Q: The target is a TfoX N-terminal domain-containing protein from Hyphomicrobiales: MDAEGIRELFADILPVRVRRLFGGLGVYDGEMIFALVFKGDIYLKTSPATLEHFVAAGCRPFTYEARSRERALGYWSLPDAALDDTDTLRIWTNLAREAARQKASRLKPRGSRLRPPLP

The starting antibody Fv, numbered sequentially along each chain, is: VH: QVQLQQSGPRLVRPSQTLSLTCAISGDSIDSEDYTWSWIRQSPSRGLEWLGRTAAYVPGMNDYAVSVKSRITVNPDTSRNQFTLQLNSVTPEDTALYYCARDPNPLADSMDSAIDYWGQGTLVTVSS VL: QSALTQPASVSGSPGQSITISCTGTSSDLGEDEGVNWYQQHPDKAPKVLLYEVSKRASGVSSRFSGSKSGNTASLTISGLQAEDQADYHCSSETMKKGLVFGGGTKLTVL

This is the structural model for those sequences.
């Protein structure tokens, strides 16, 4: 699914911004990333508080191998049922947005990627 | 404080491989917050991004279309450095080359801009 | 030919305001793309001034401001000072081309 398809998919839920990420796309609520698109599949951001919903629905984590180890990014697949039902998509999207807000609230000012050390 | 220190030869003959190294101090190359780029500057083309690596994921690279067939960017986590290799150079590859720290697009924020640059290496490709 | 178009030069007098434009296609500088601005003095590496259209990097004077309308971004420098004389570059992280830069604008302070 390309960037225009992603904007259309979420159109009834929120105005998303879509940006290039290496081999896929990032999907943003304002400036907060809440989903990845990789090889046509959508993965939603999770947190410890929201993860149980993804596990219960049989969703799969997005993983990658680093130094012969499998690593996880904290994103889990969107259930297929959500692609055909706006109400279902809204529920899952709101779980992802909640996870994104929880991650953002943990960031310290010194941890900002774009804030060089003060002189 | 973060510093990017470049090294490598300044004269390369046509058809050979241009090789540059960027050593990082004050940060770890395999940080999940950053990717690492090479950028060059010439009077005719201005600033030109060449490619980047996400060193914490081996083989996760992104290259500019104009050089994709000739470029490799390799991280070396044991030495906390990354290299540029540009094959089959021509005089059009003569430029001032910079390494740079570039925000990781997988991070939790859309905020991105290159915040640290190396000192620059003028590479001349001469027949 | 750069993906982002900037004027080759702009000039102003101390105390004045100037604006430098940066224009791209909808795919290079559209509604999804942010824009960054870099200042480069002679013989030095570029330094980030603004990111994501209008956000100032740490330590950058509030005299520097940015905006974007349609496919055109603008850098405005108010209260122009002699040390503002430099080259200015815009950049965008584009969908198809990756990171692209404008051709650069030489600002002269007269």
């Amino acid at each position: 699914m390309d960037a225009e398809g992603i904007r259309e998919l979420f159109a009834d839920i929120l105005p998303v911004r879509v940006r290039r990420l290496f081999g896929g796309l990032g999907v943003y609520d304002g400036e907060m990333i809440f989903a990845l698109v990789f090889k046509g599949d959508i993965y939603l951001k999770t947190s410890p508080a929201t993860l149980e919903h993804f596990v219960a629905a049989g969703c799969r984590p997005f993983t990658y191998e680093a130094r012969s180890r499998e690593r996880a990014l904290g994103y889990w697949s969107l259930p297929d049922a959500a692609l055909d039902d706006t109400d279902t998509l809204r529920i899952w999207t709101n779980l992802a947005r909640e996870a994104a807000r929880q991650k953002a609230s943990r960031l310290k000012p010194r941890g900002s990627r774009l804030r060089p050390p003060l002189p | 404080q973060v510093q990017l220190q470049q090294s490598g030869p300044r004269l390369v003959r046509p058809s050979q491989t241009l090789s540059l190294t960027c050593a990082i101090s004050g940060d770890s190359i395999d940080s999940e917050d950053y990717t690492w780029s090479w950028i060059r500057q010439s009077p005719s083309r201005g600033l030109e991004w060449l490619g980047r690596t996400a060193a914490y994921v081996p083989g996760m690279n992104d290259y500019a279309v104009s050089v994709k067939s000739r470029i490799t960017v390799n991280p070396d986590t044991s030495r906390n450095q990354f290299t540029l290799q540009l094959n089959s150079v021509t005089p059009e590859d003569t430029a001032l080359y910079y390494c740079a720290r570039d925000p990781n697009p997988l991070a939790d924020s859309m905020d991105s801009a290159i915040d640290y640059w190396g000192q620059g290496t003028l590479v001349t490709v001469s027949s | 030919q750069s993906a982002l178009t900037q004027p080759a030069s702009v000039s102003g007098s101390p105390g004045q305001s100037i604006t430098i434009s940066c224009t791209g296609t909808s795919s290079d500088l559209g509604e999804d793309e942010g824009v960054n601005w870099y200042q480069q003095h002679p013989d030095k590496a570029p330094k980030v001034l603004l990111y994501e259209v209008s956000k100032r990097a740490s330590g950058v004077s509030s005299r520097f401001s940015g905006s974007k309308s349609g496919n055109t971004a603008s850098l405005t420098i108010s209260g122009l000072q002699a040390e503002d004389q430099a080259d200015y570059h815009c950049s965008s992280e584009t969908m198809k081309k990756g990171l692209v830069f404008g051709g650069g604008t030489k600002l002269t302070v007269l």

A: All the structures and binding effects discussed here are predicted by computation, not measured.

Q: What does heavy S112N/A113P do?

A: In CDR-H3, heavy S112 only grazes target R113, and heavy A113 grazes target L114. Predicted binding is essentially unchanged. The asparagine stays marginal and the proline makes no lasting contact, so little seems to be at stake. The start remains the running best.

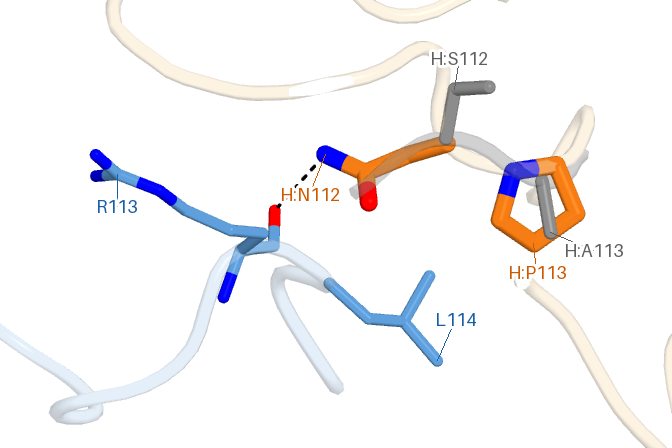
Heavy S112N/A113P is shown with target R113 and L114, with old side chains in gray, new ones in orange and target residues in blue. Each close-up shows one of several predicted models, with close polar atoms joined by dashes; a bond that most other predictions lack is treated as absent in the text.

Q: And heavy E32V/Y56W?

A: Heavy E32 in CDR-H1 has no stable partner, while heavy Y56 in CDR-H2 brushes target Y64 and A66. The modelled interaction is about as strong as before. Both new side chains rest against target Y64, but heavy V57 loses that contact and heavy P105 leaves target F22, so gains may offset losses.

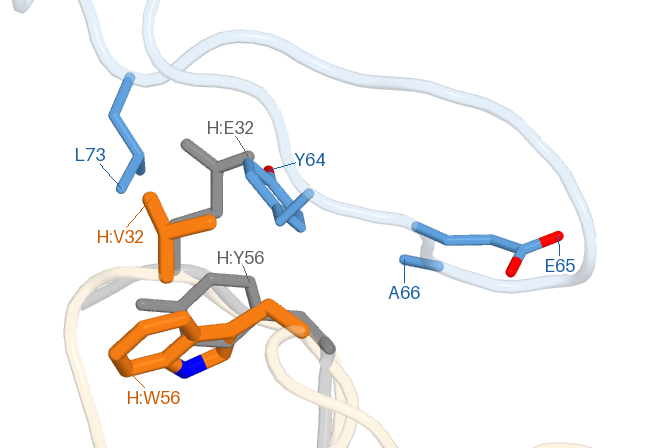
Heavy E32V/Y56W is shown near target Y64 and A66, with the old binder overlaid on the new pose.

Q: What about heavy E32D with light E31A?

A: Heavy E32 is unengaged, and light E31 in CDR-L1 skims target R17. The pair makes no real difference to predicted binding. Heavy D32 forms a salt bridge with target R71, and the light A31 backbone hydrogen-bonds to target R17. Light D32 loses its own backbone bond to that arginine, which suggests a trade.

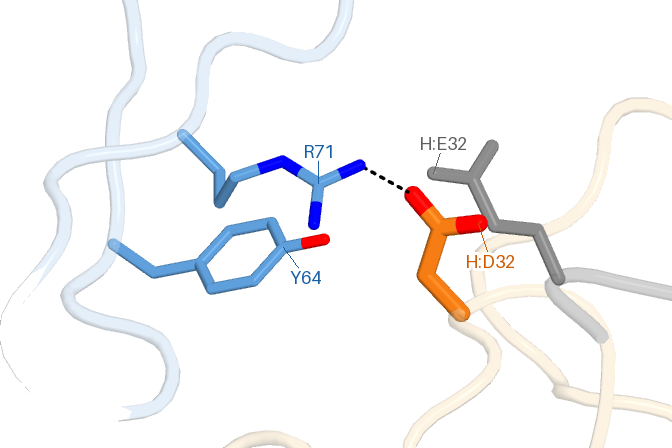
Heavy E32D is shown with target Y64 and R71.

Q: How does heavy T35V fare?

A: Heavy T35 in CDR-H1 lies against target F22. The modelled interaction holds level, so the mutation is not kept. Valine, similar in shape to threonine, meets the same ring and probably does the same job.

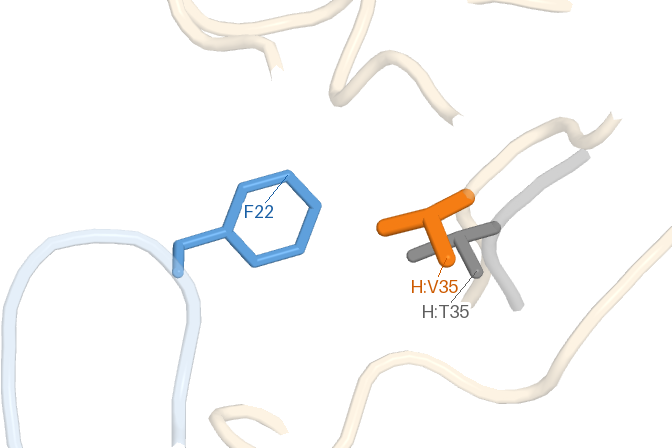
Heavy T35V is shown beside target F22.

Q: What happens with heavy E32W/A113W?

A: The old heavy E32 has no regular contact, and heavy A113 just reaches target L114. This mutant is predicted to impair binding. Heavy W32 lies against target Y64 and L73, and heavy W113 grazes target R110, but the pose shifts and backbone hydrogen bonds to target E31 and R17 disappear. The added bulk may be responsible, though neither tryptophan can be singled out.

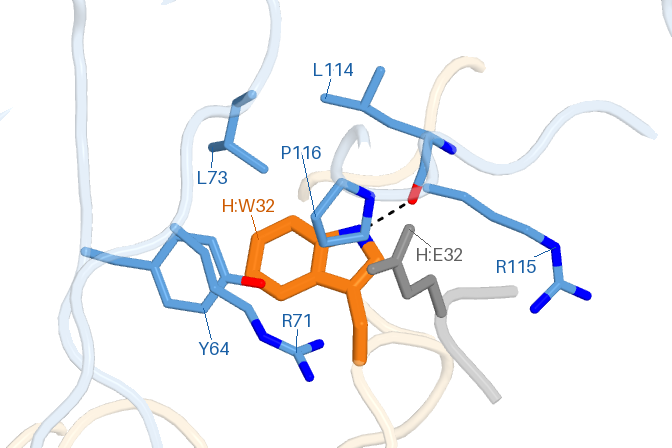
Heavy E32W is shown with target Y64, R71 and L73.

Q: And heavy P58S?

A: Heavy P58 in CDR-H2 sits against target A66. Predicted binding stays about the same. Serine only brushes target E65, A66 and R67, suggesting that the proline contact contributes little in this design.

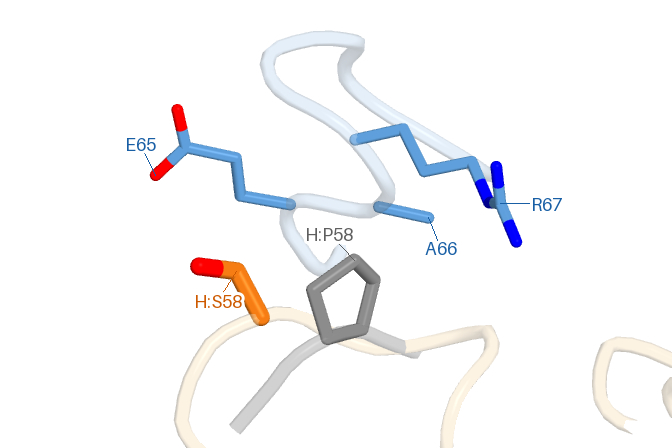
Heavy P58S is shown beside target E65, A66 and R67.

Q: What about heavy Y56F with light S58I?

A: Heavy Y56 lightly touches target Y64 and A66, and light S58 in CDR-L2 has no consistent partner. The modelled interaction hardly changes. Phenylalanine keeps the same faint contacts, while isoleucine settles against target R113, perhaps too peripherally to matter.

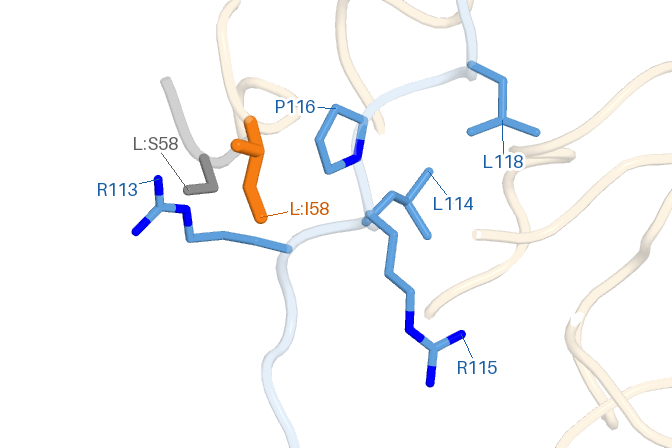
Light S58I is shown with target R113, L114, R115 and P116.

Q: What does heavy D108Q with light K55H do?

A: Heavy D108 in CDR-H3 forms a salt bridge with target K45 and leans on target K103. Light K55 in CDR-L2 pairs with target E31. Binding is predicted to stay much the same, leaving the start as the running best. Glutamine contacts target K103, A104 and L107 and hydrogen-bonds to the A104 backbone, while histidine touches and hydrogen-bonds to target E31. These contacts plausibly make up for the lost salt bridges.

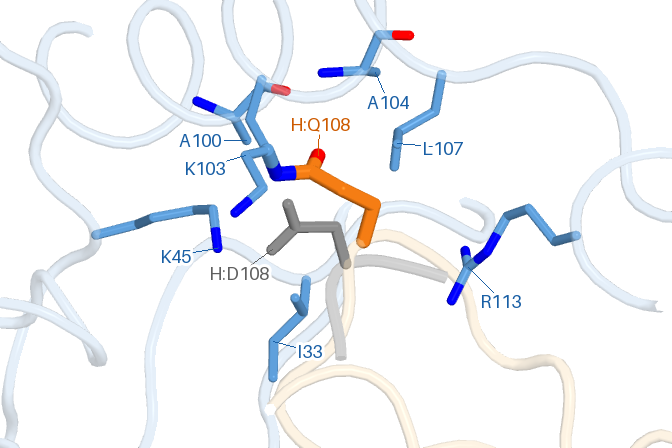
Heavy D108Q is shown among target K45, K103, A104 and L107.

Q: How about heavy M110I?

A: Heavy M110 in CDR-H3 nestles among target R17, R19, Y28 and E31, with its backbone hydrogen-bonded to R19 and E31. The mutation is predicted to improve binding, and this mutant becomes the running best. Isoleucine keeps all those contacts. Elsewhere, heavy D30 gains a salt bridge with target R71, light K47 meets target P116, and light E52 no longer sits close to the like-charged target E31. A stiffer, branched side chain may fill the site at less cost in flexibility.

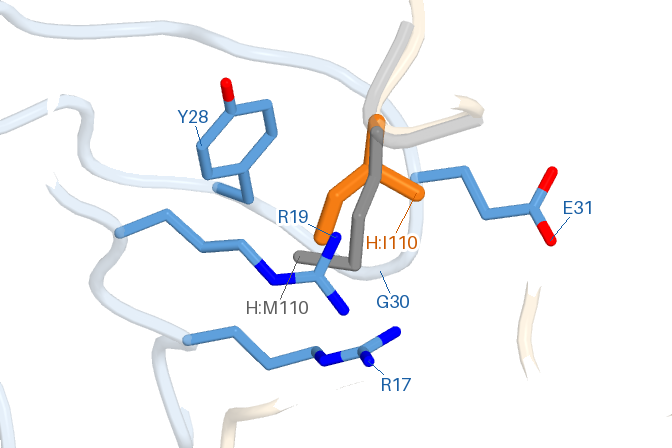
Heavy M110I is shown among target R17, R19, Y28 and E31.

Q: On that background, what does heavy T35V with light T94S do?

A: Heavy T35 rests on target F22, and light T94 in CDR-L3 grazes target R20. The modelled interaction gets stronger, and both mutations join the running best. The new residues touch what the old ones did, and heavy I110 even loses its contact with target R17 and its backbone bond to target R19, so the contacts don't explain the gain. Heavy T35V alone is neutral in the starting design, but that different background cannot establish light T94S as the cause.

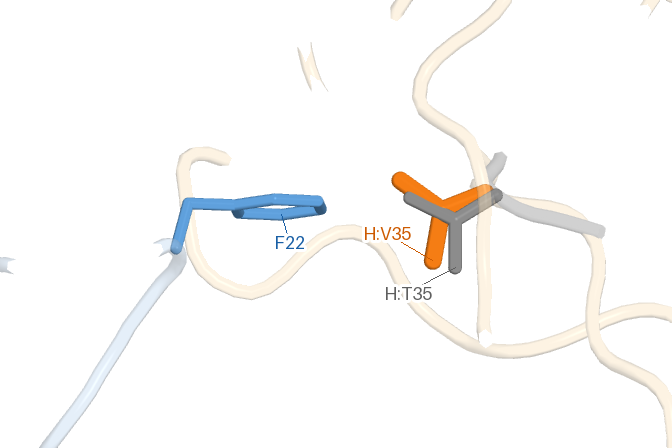
Heavy T35V is shown next to target F22.

Q: And light G34L?

A: Light G34 in CDR-L1 makes only glancing contact with target R19. Leucine here is predicted to impair binding and is not kept. It presses against that arginine, while light E52 loses its salt bridges to target R17 and R19, and light M95 leaves target L25. Glycine probably leaves the room those charge pairs need.

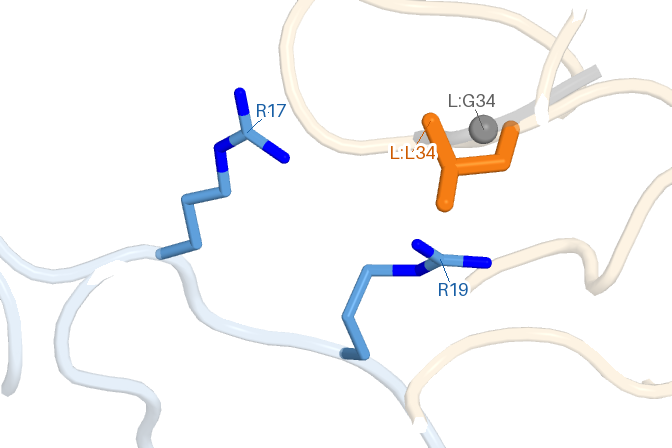
Light G34L is shown with target R17 and R19.

Q: What happens with heavy D111A and light E33D?

A: Heavy D111 in CDR-H3 lies against target L114, and light E33 in CDR-L1 skims target V18 and R19. The modelled interaction gets weaker. Alanine just reaches target R19, and light D33 forms a salt bridge with target R17. However, the pose shifts, and light D32 loses its hold on target R7, R17 and V18. The new bridge may come at the expense of a more useful network.

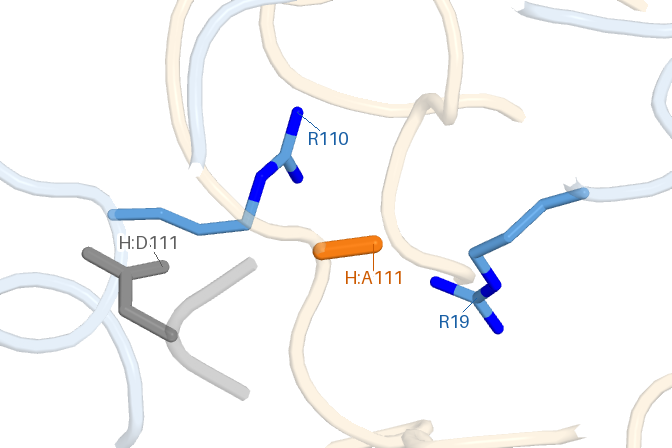
Heavy D111A is shown with target R19 and R110, with the old binder overlaid on the new pose.

Q: What if heavy D111A comes with light E33Q instead?

A: Again, heavy D111 starts against target L114, with light E33 near target V18 and R19. This time predicted binding is comparable to the running best, which stays in place. Both new residues brush target R19, and light D32 keeps its contacts, though light M95 slips off target R20 and L25. Since the two mutants share the alanine, the previous loss likely depends on aspartate at light position 33.

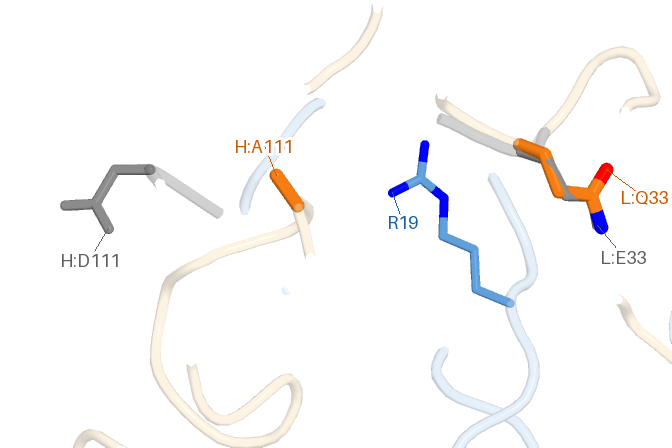
Heavy D111A and light E33Q are shown near target R19, with the old binder overlaid on the new pose.

Q: How does light D32E/K55E fare?

A: Light D32 in CDR-L1 forms a salt bridge with target R7, rests against target R17 and makes hydrogen bonds with target V18 and R19. Light K55 pairs with target E31. Together the mutations are predicted to impair binding, and neither is kept. Light E32 retains only the backbone bond to target R19, and light E55 has no lasting contact. The longer acid may fit poorly, and the reversed charge may repel target E31, but their effects cannot be separated.

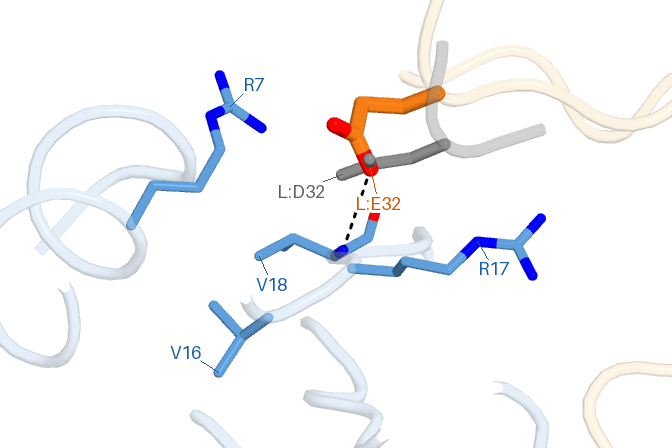
Light D32E is shown with target R7, R17 and V18.

Q: What about heavy P103W/S109K?

A: Both sit in CDR-H3, where heavy P103 has no stable target contact and heavy S109 grazes target E31. The modelled interaction gets stronger, making this the running best. Tryptophan lies against target R110 and L114, while lysine only brushes target Y28, E31 and R110. Heavy L106 also gains target F22, and heavy I110 regains target R17. The broad ring plausibly buries more surface, and lysine may suit the nearby acid, but neither is tested alone.

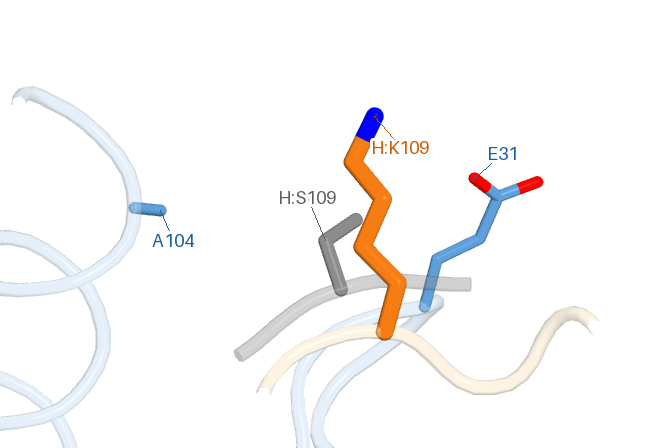
Heavy S109K is shown with target E31 and A104.

Q: Which design is best overall?

A: It carries heavy T35V/P103W/S109K/M110I and light T94S. Its modelled interaction is far stronger than the starting design's, and the interface is confidently predicted. Its sequence is: VH: QVQLQQSGPRLVRPSQTLSLTCAISGDSIDSEDYVWSWIRQSPSRGLEWLGRTAAYVPGMNDYAVSVKSRITVNPDTSRNQFTLQLNSVTPEDTALYYCARDWNPLADKIDSAIDYWGQGTLVTVSS VL: QSALTQPASVSGSPGQSITISCTGTSSDLGEDEGVNWYQQHPDKAPKVLLYEVSKRASGVSSRFSGSKSGNTASLTISGLQAEDQADYHCSSESMKKGLVFGGGTKLTVL

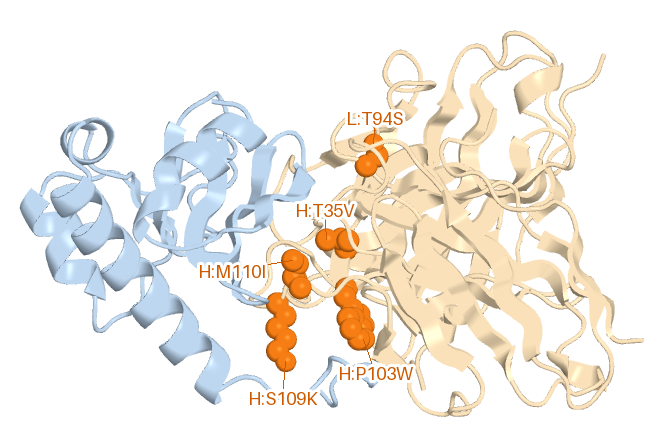
The final complex is shown with the target in pale blue, the binder in pale orange and side chains that differ from the start as orange spheres.

Q: So what does this target want from a binder?

A: The predictions favor largely nonpolar cover for target L21 and F22, supplied by heavy V35, A54, M60, P105 and L106. They also favor a branched hydrophobic residue at heavy 110, against target R19 and Y28. Heavy W103 with K109, and heavy V35 with light S94, are supported as improvements only in pairs.

Around that core, the models place acids opposite the target's arginines: light D32 at R7, light E52 at R17 and R19, heavy D62 at R20 and heavy D30 at R71. Target E31 appears to suit a positive or hydrogen-bonding partner at light 55.

The predictions argue against bulk at light 34, aspartate at light 33 alongside heavy D111A, and the pairs light D32E/K55E and heavy E32W/A113W. All of these disturb polar contacts around target R17, so preserving that network appears to matter more than adding a contact beside it.